The target is a bacterial TerB family tellurite resistance protein: MTQPQREALFDLLTLSIYADAHISLTEERLLESAFIAEGWDSEYPKSLFIDESFARAREMAESDDSIFDYINERAQVFTTKTAQKEVLGVVKGILKSDGETPEENEFYSLLVQALPKAK

The starting nanobody, numbered sequentially like the target: QVQLVESGGGLVQAGGSLRLSCAASGSTRGILSMGWYRQAPGKERELVAAITINGNTNYADSVKGRFTISRDNAKNTVYLQMNSLKPEDTAVYYCNFQQFLFRGRRFRSENYWGKGTPVTVSS

This is the structural model for those sequences.
């Protein structure tokens, strides 16, 4: 998982709290699931990124149309089959822990369709 | 409300080619997936090909290498180039668009279907 991929995954997961109502998703779980707890590789402060991600997610959850562009833009960094499998595996795990069937979840379906053609 | 208009079907000899088109009009925001299904007499409707907004494709095994799906996102139009046609490809071809909506802080999706365009491949 590259640094841009960790950041994009974190943004997608924070969005799912506000847009898909995954209330069991704590900040600690977010950090671990997005590989940020141990994998932060940027001069930009991690704590500032986290705060900004939550602010972005709250803003997007109030939008009608911007949320699709937001998701699509973040999905583009997952350019390999391996990266895409990792991202989808993380989202599946969260959905299953909430008692959901990932293949029936509309956020999961949207993310699958937003992913780029894998290299 | 999304309206779909298919075109490009018809009668063709085996080994020939056809290009199907399907254009969406109306409220087209959130359309991420487009595709083609077909139904032959006495058979169930089956997926032929699908394409996502980012170009990921999925083909039925029976058409791989012969059919190519493509899309024009600016026109909300999907195309199916059908080459090396066989009598077994005879069917009514339906386009399908999947639209995602975000309402009440929830994602929903709707599927829209064309009326169908007949394709007949004679031997």
């Amino acid at each position: 998982m590259t640094q841009p991929q960790r950041e994009a995954l974190f943004d997608l997961l924070t969005l799912s709290i506000y847009a898909d109502a995954h209330i069991s998703l704590t900040e600690e779980r977010l950090l671990e699931s997005a590989f940020i707890a141990e994998g932060w590789d940027s001069e930009y402060p991690k704590s500032l990124f986290i705060d900004e991600s939550f602010a972005r997610a709250r803003e997007m959850a109030e939008s009608d149309d911007s949320i699709f562009d937001y998701i699509n833009e973040r999905a583009q960094v997952f350019t390999t089959k391996t990266a895409q499998k990792e991202v989808l595996g993380v989202v599946k795990g969260i959905l299953k822990s909430d008692g959901e069937t990932p293949e029936e979840n509309e956020f999961y379906s949207l993310l699958v369709q937003a992913l780029p053609k894998a290299k | 409300q999304v309206q779909l208009v298919e075109s490009g079907g018809g009668l063709v000899q085996a080994g020939g080619s056809l290009r199907l088109s399907c254009a969406a009009s109306g409220s087209t925001r959130g359309i991420l997936s487009m595709g083609w299904y077909r139904q032959a007499p006495g058979k169930e409707r089956e997926l032929v090909a699908a394409i996502t907004i980012n170009g990921n494709t999925n083909y039925a095994d029976s058409v791989k290498g012969r059919f190519t799906i493509s899309r024009d996102n600016a026109k909300n139009t999907v195309y199916l180039q059908m080459n090396s046609l066989k009598p077994e490809d005879t069917a009514v071809y339906y386009c399908n668009f999947q639209q995602f909506l975000f309402r009440g802080r929830r994602f929903r999706s709707e599927n829209y279907w064309g009326k169908g365009t007949p394709v007949t491949v004679s031997s």

Every structure and binding outcome here is computed, not measured.

## Mutant 1

Q: In the binder's CDR3, F100 packs against target F68, S109, L110 and Q113, while L101 grazes F68. True or false: F100Y with L101K weakens predicted binding.

A: True, greatly. No reliable pose emerges. An added hydroxyl or charge may suit this oily surface poorly, but we cannot separate the two.

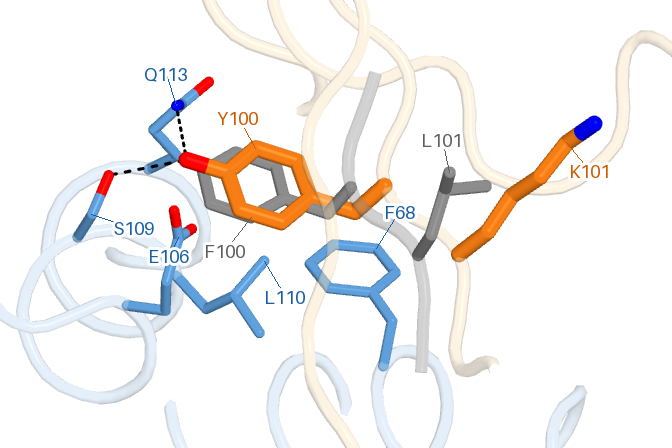
F100Y and L101K near target F68 and L110, with old side chains gray, new ones orange and target residues blue. Dashes in these pictures mark polar contacts in a single prediction; a bond that most other predictions lack is treated as absent in the text.

## Mutant 2

Q: CDR3's F102 rests on target A19, A61, I67 and F68. Does F102R impair predicted binding?

A: Yes, severely, and the pose becomes uncertain. In this design, arginine apparently cannot replace the ring's hydrophobic packing.

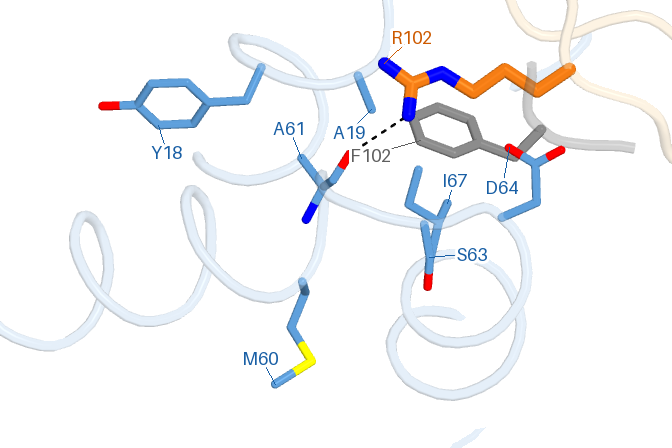
F102R near target A19, A61 and I67.

## Mutant 3

Q: CDR1's R29 leans on target D65, and binder L101 brushes F68. Are R29S and L101S likely to make the binder stickier?

A: No, likely unchanged. Both serines merely skim those partners, suggesting neither original side chain is essential here.

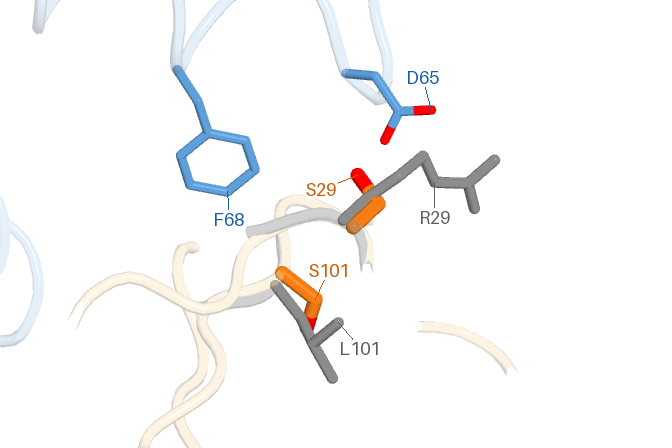
R29S and L101S near target D65 and F68.

## Mutant 4

Q: Binder F100 and F102 share target F68, and CDR3's R108 grazes E106. Is complex formation predicted to be favored or disfavored by F100Y, F102W and R108T?

A: Disfavored, with no dependable pose. The larger aromatics may fit poorly, though no change is tested alone.

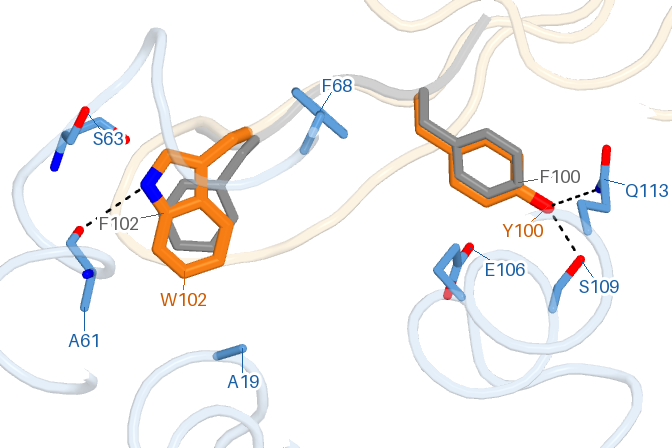
F102W and F100Y near target A61, F68 and Q113.

## Mutant 5

Q: CDR1's L32 touches target L110 and Q113, and binder F102 covers A19 and I67. Do L32E and F102S leave predicted binding intact?

A: No, they badly impair it, leaving the pose unresolved. Both put polar groups where hydrophobic ones packed, a plausible cause.

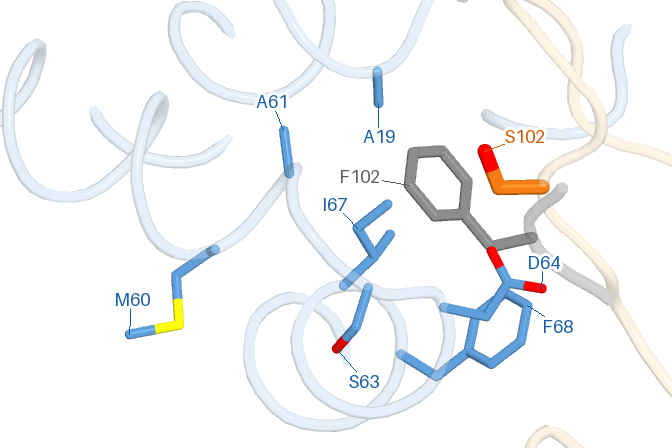
F102S near target A19, I67 and F68.

## Mutant 6

Q: Binder L32 sits against helical target residues L110 and Q113. True or false: L32I weakens predicted binding.

A: False; it barely shifts. Isoleucine keeps the same partners, as its similar size and greasiness would suggest.

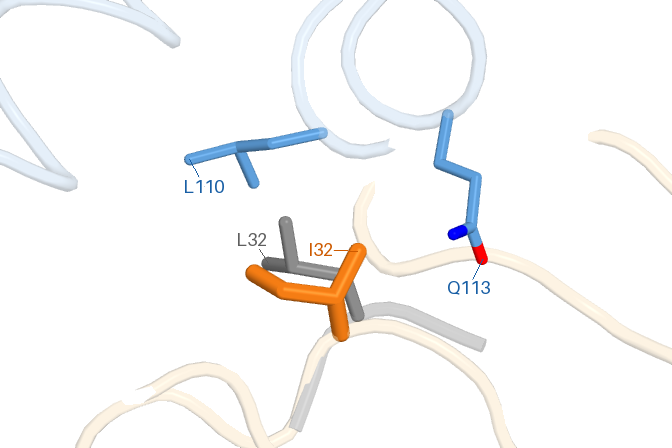
L32I beside target L110 and Q113.

## Mutant 7

Q: CDR1's G30 has no steady target contact. Does G30R impair predicted binding?

A: No; binding holds about level. R30 forms salt bridges with target D64 and D65 and packs on F68. Meanwhile binder F100 loses target S109 and Q113, and F102 loses A61, perhaps offsetting the gain. The starting design remains the incumbent.

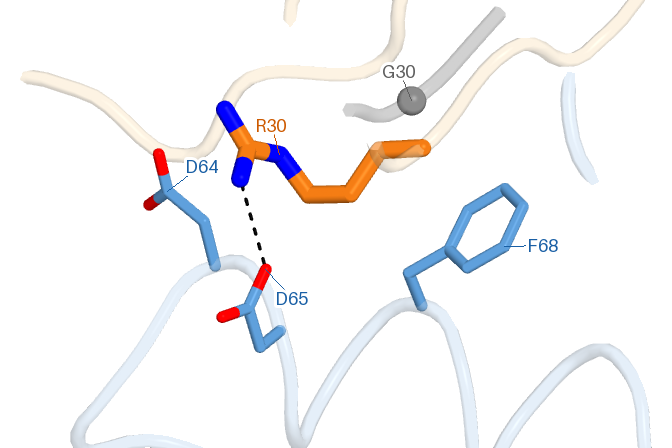
G30R beside target D64, D65 and F68.

## Mutant 8

Q: CDR2's N56 hydrogen-bonds to target L115's backbone and touches K117, while binder F100 and F102 meet F68. Are N56D, F100R and F102I likely to make the binder stickier?

A: No, likely far less sticky. No trustworthy pose appears; removing both rings together may be too costly.

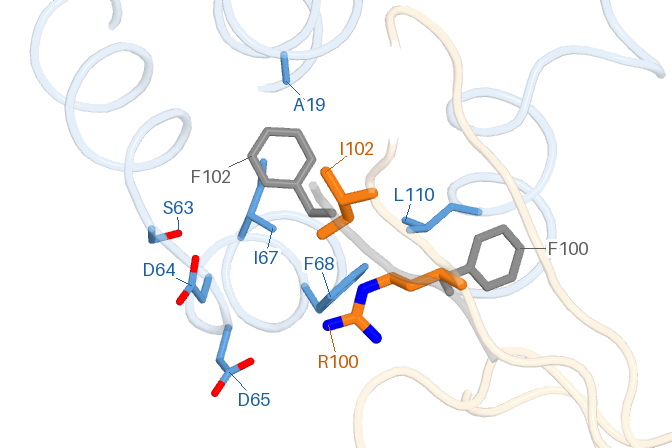
F102I and F100R, laid onto the incumbent's pose, near target I67, F68 and L110.

## Mutant 9

Q: CDR1's S33 and CDR3's R103 and R108 only brush target Q113, D64 and E106, respectively. Is complex formation predicted to be favored or disfavored by S33W, R103S and R108Y?

A: Neither. W33 packs against Q113, S103 loses touch and Y108 still grazes E106. These positions seem peripheral.

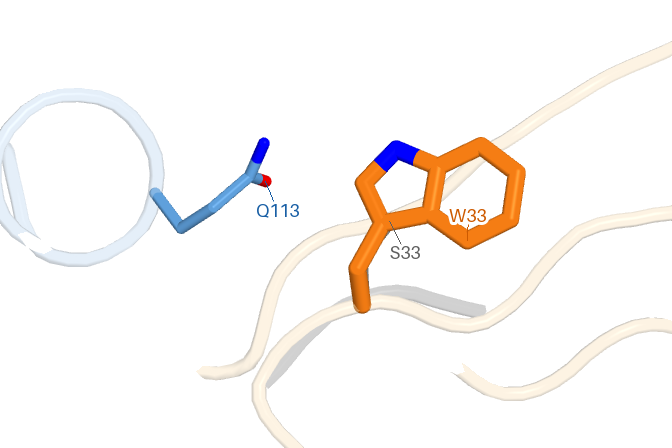
S33W beside target Q113.

## Mutant 10

Q: Binder F100 spans two target helices, touching F68 on one and L110 on the other. Does F100L leave predicted binding intact?

A: No, it sharply impairs it, and the pose is uncertain. Hydrophobicity alone seems insufficient; this design may need the ring's shape.

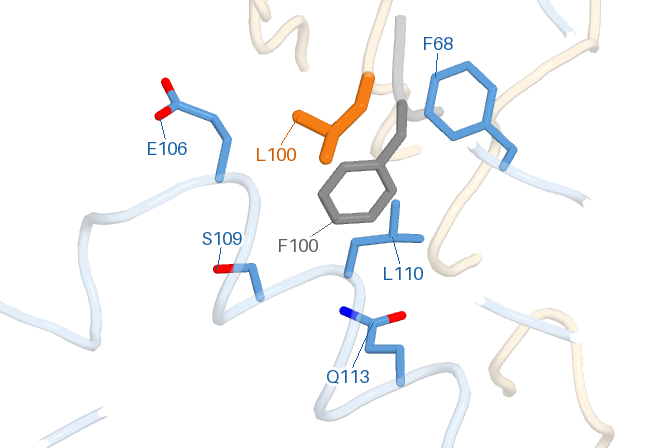
F100L near target F68, L110 and Q113.

## Mutant 11

Q: CDR2's N54 hydrogen-bonds to target N72 and A114's backbone, binder F102 packs around I67, and CDR3's R106 grazes A19. True or false: N54G, F102R and R106Q together weaken predicted binding.

A: False, they strengthen it, and this becomes the incumbent. G54 makes backbone hydrogen bonds with target Q113 and K117, and Q106 packs on H22. R102 bonds to A61's backbone, forms a salt bridge with D64 and touches I67. Binder T52 and R105 gain bonds to the backbones of Q113 and A21. Since F102R alone fares badly, its companions presumably allow a fit that accommodates arginine.

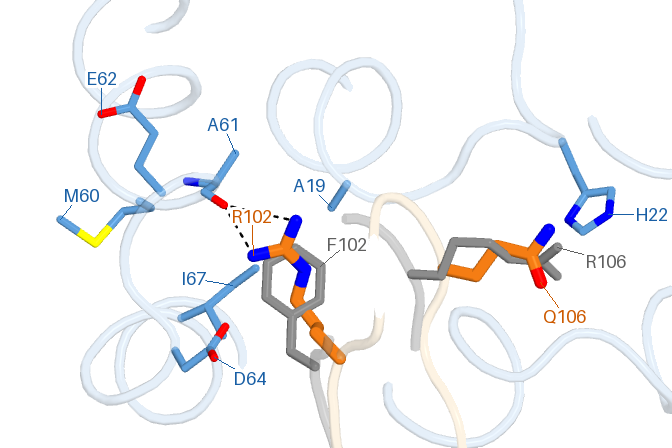
F102R and R106Q near target H22, A61 and D64.

## Mutant 12

Q: Binder G30 grazes target F68, CDR2's I53 skims N72, Q113 and A114, and F100 still spans F68 and L110. Do G30A, I53P and F100G impair predicted binding?

A: No; it stays about level. G100 hardly reaches F68, but A30 and R102 now pack there, and P53 meets Q113. These contacts may compensate, so the ring is not always indispensable.

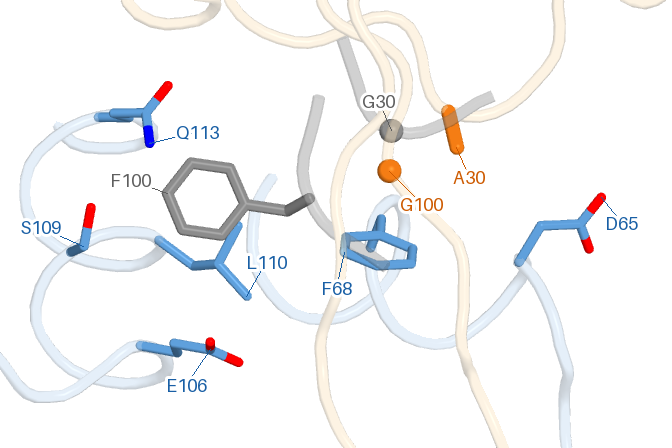
F100G and G30A near target F68 and L110.

## Mutant 13

Q: Binder L101 brushes target F68, and R102 engages A61, D64 and I67. Are L101V and R102N likely to make the binder stickier?

A: No, likely unchanged. V101 loses contact and N102 simply rests on D64, so the salt bridge looks dispensable.

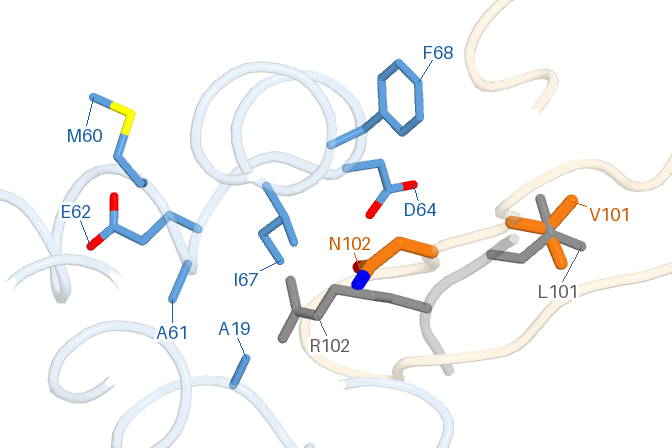
R102N and L101V near target D64, I67 and F68.

## Mutant 14

Q: CDR3's F107 nestles among target A19, I67, E106, F107 and L110. Is complex formation predicted to be favored or disfavored by the binder change F107Y?

A: Strongly disfavored. Tyrosine gains target D20 but loses target F107 and L110, and binder R102's salt bridge breaks. This largely hydrophobic pocket probably accommodates the hydroxyl poorly.

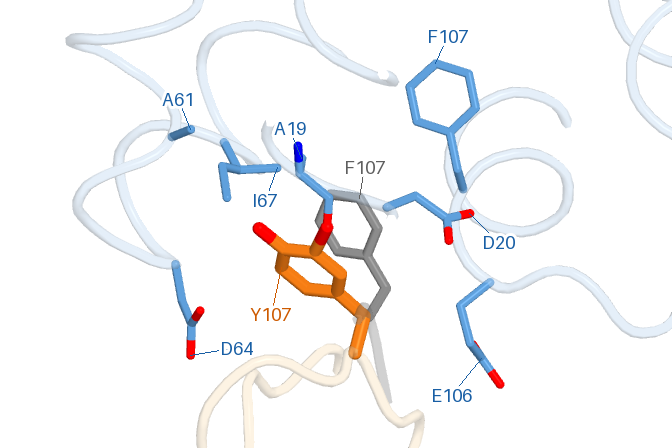
Binder F107Y near target A19, D20 and F107.

## Mutant 15

Q: Binder L32 touches target L110 and Q113, CDR2's G55 skims K117, and CDR3's R105 bonds to the backbones of I17 and A21. Do L32I, G55D and R105V leave predicted binding intact?

A: No, they greatly impair it, with no convincing pose. L32I is harmless in the starting design, so suspicion falls on the other two.

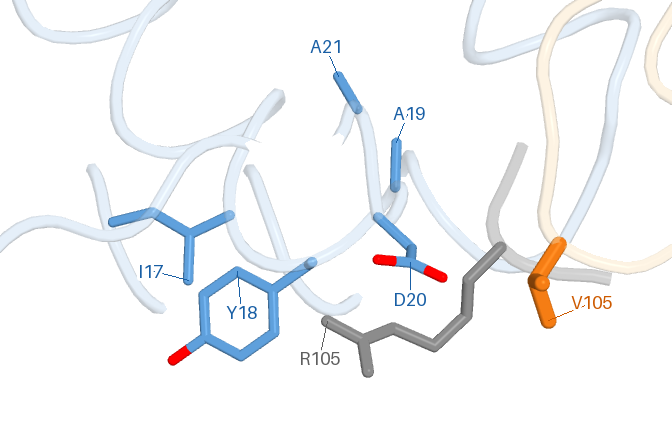
R105V near target I17 and A21.

## Mutant 16

Q: Binder R105 hydrogen-bonds to target I17's backbone and, through its own backbone, to A21 in a loop. True or false: R105F weakens predicted binding.

A: True, greatly. Both bonds vanish, and the ring only skims target A19, D20 and A21. Like valine, phenylalanine has no side-chain hydrogen-bond donor, which may leave this stretch of CDR3 unanchored.

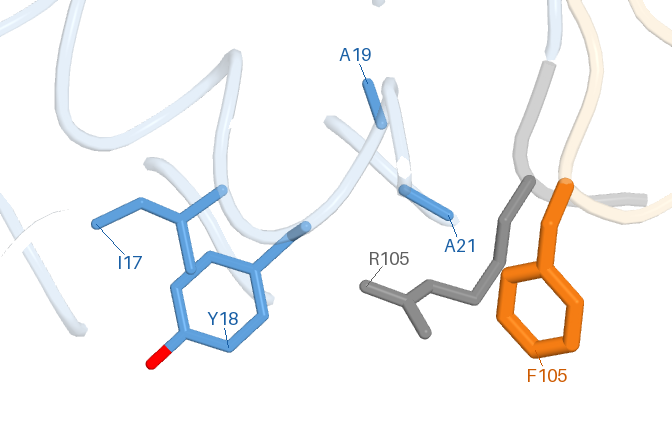
R105F near target I17, A19 and A21.

## Mutant 17

Q: Binder L32 meets target L110 and Q113, and binder F107 occupies the pocket between A19, I67 and L110. Do L32I and F107L impair predicted binding?

A: No, they improve it, and both carry forward. I32 adds target F68, while L107 packs against target D20, E106 and F107. The earlier neutral L32I hints that leucine, compact and lacking tyrosine's hydroxyl, is responsible, but that test uses a different background.

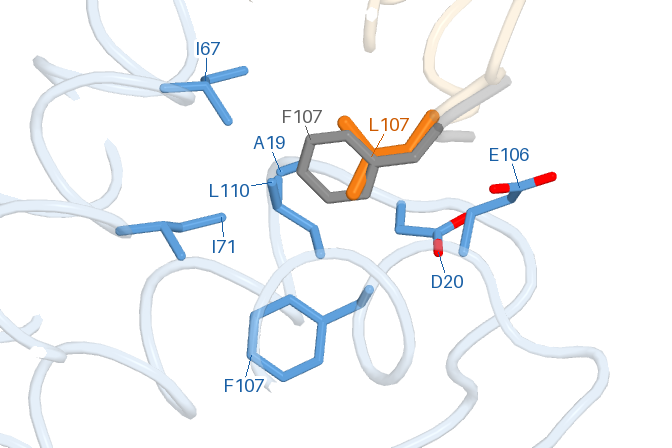
Binder F107L near target D20, E106 and F107.

## Mutant 18

Q: In this incumbent, binder G30 just brushes target F68. Is G30R likely to make the binder stickier?

A: Yes, likely much stickier, and it is kept. R30 pairs with target D64 and D65 and packs on F68, just as in mutant 7. This time binder F100 gains I67 and F68, and L107 gains A19, although some other contacts lapse. The remodeled interface may let these salt bridges form at less cost to packing.

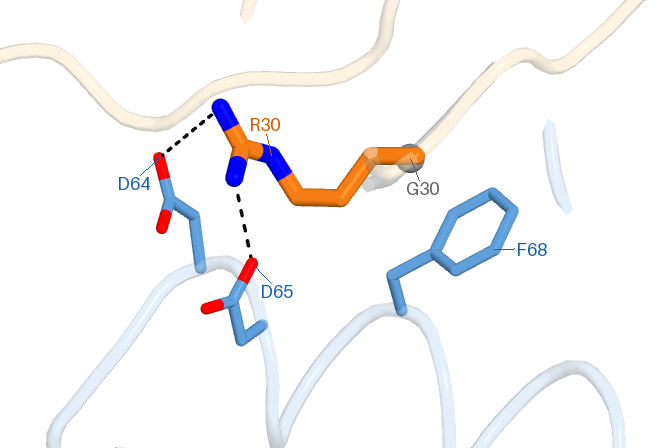
G30R against target D64, D65 and F68.

## What the target wants

The best design carries G30R, L32I, N54G, F102R, R106Q and F107L, and is predicted, with a confidently modeled interface, to bind far better than the start: QVQLVESGGGLVQAGGSLRLSCAASGSTRRIISMGWYRQAPGKERELVAAITIGGNTNYADSVKGRFTISRDNAKNTVYLQMNSLKPEDTAVYYCNFQQFLRRGRQLRSENYWGKGTPVTVSS

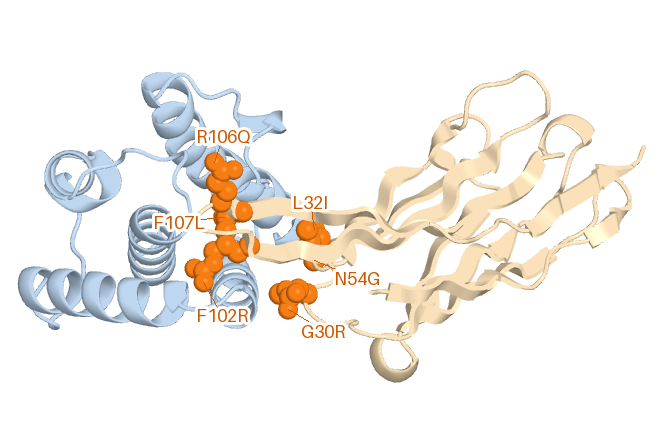
The final complex, with the target pale blue, the binder pale orange and changed side chains as orange spheres.

The predictions favor a hydrophobic center bordered by polar contacts. Against target I67, F68 and L110, phenylalanine is the safest choice at binder position 100, with leucine or isoleucine at 32. Binder 107 suits a nonpolar side chain, leucine in the best design, against target A19 and F107.

At the border, they favor arginine at binder 30 facing acidic D64 and D65, once the other changes are in place, and arginine at 105 beside the target's A21 loop. In CDR2, T52, G54 and N56 hydrogen-bond to the target backbone at Q113 and L115. Binder 102 depends on context, accepting arginine or asparagine only in designs carrying N54G and R106Q.

The predictions warn against tyrosine at binder 107, hydrophobic replacements at 105, and disturbing F100 or F102 without compensating changes. Above all, they favor judging each change among its neighbors, since the same salt bridges can accompany no gain in one design and a large gain in another.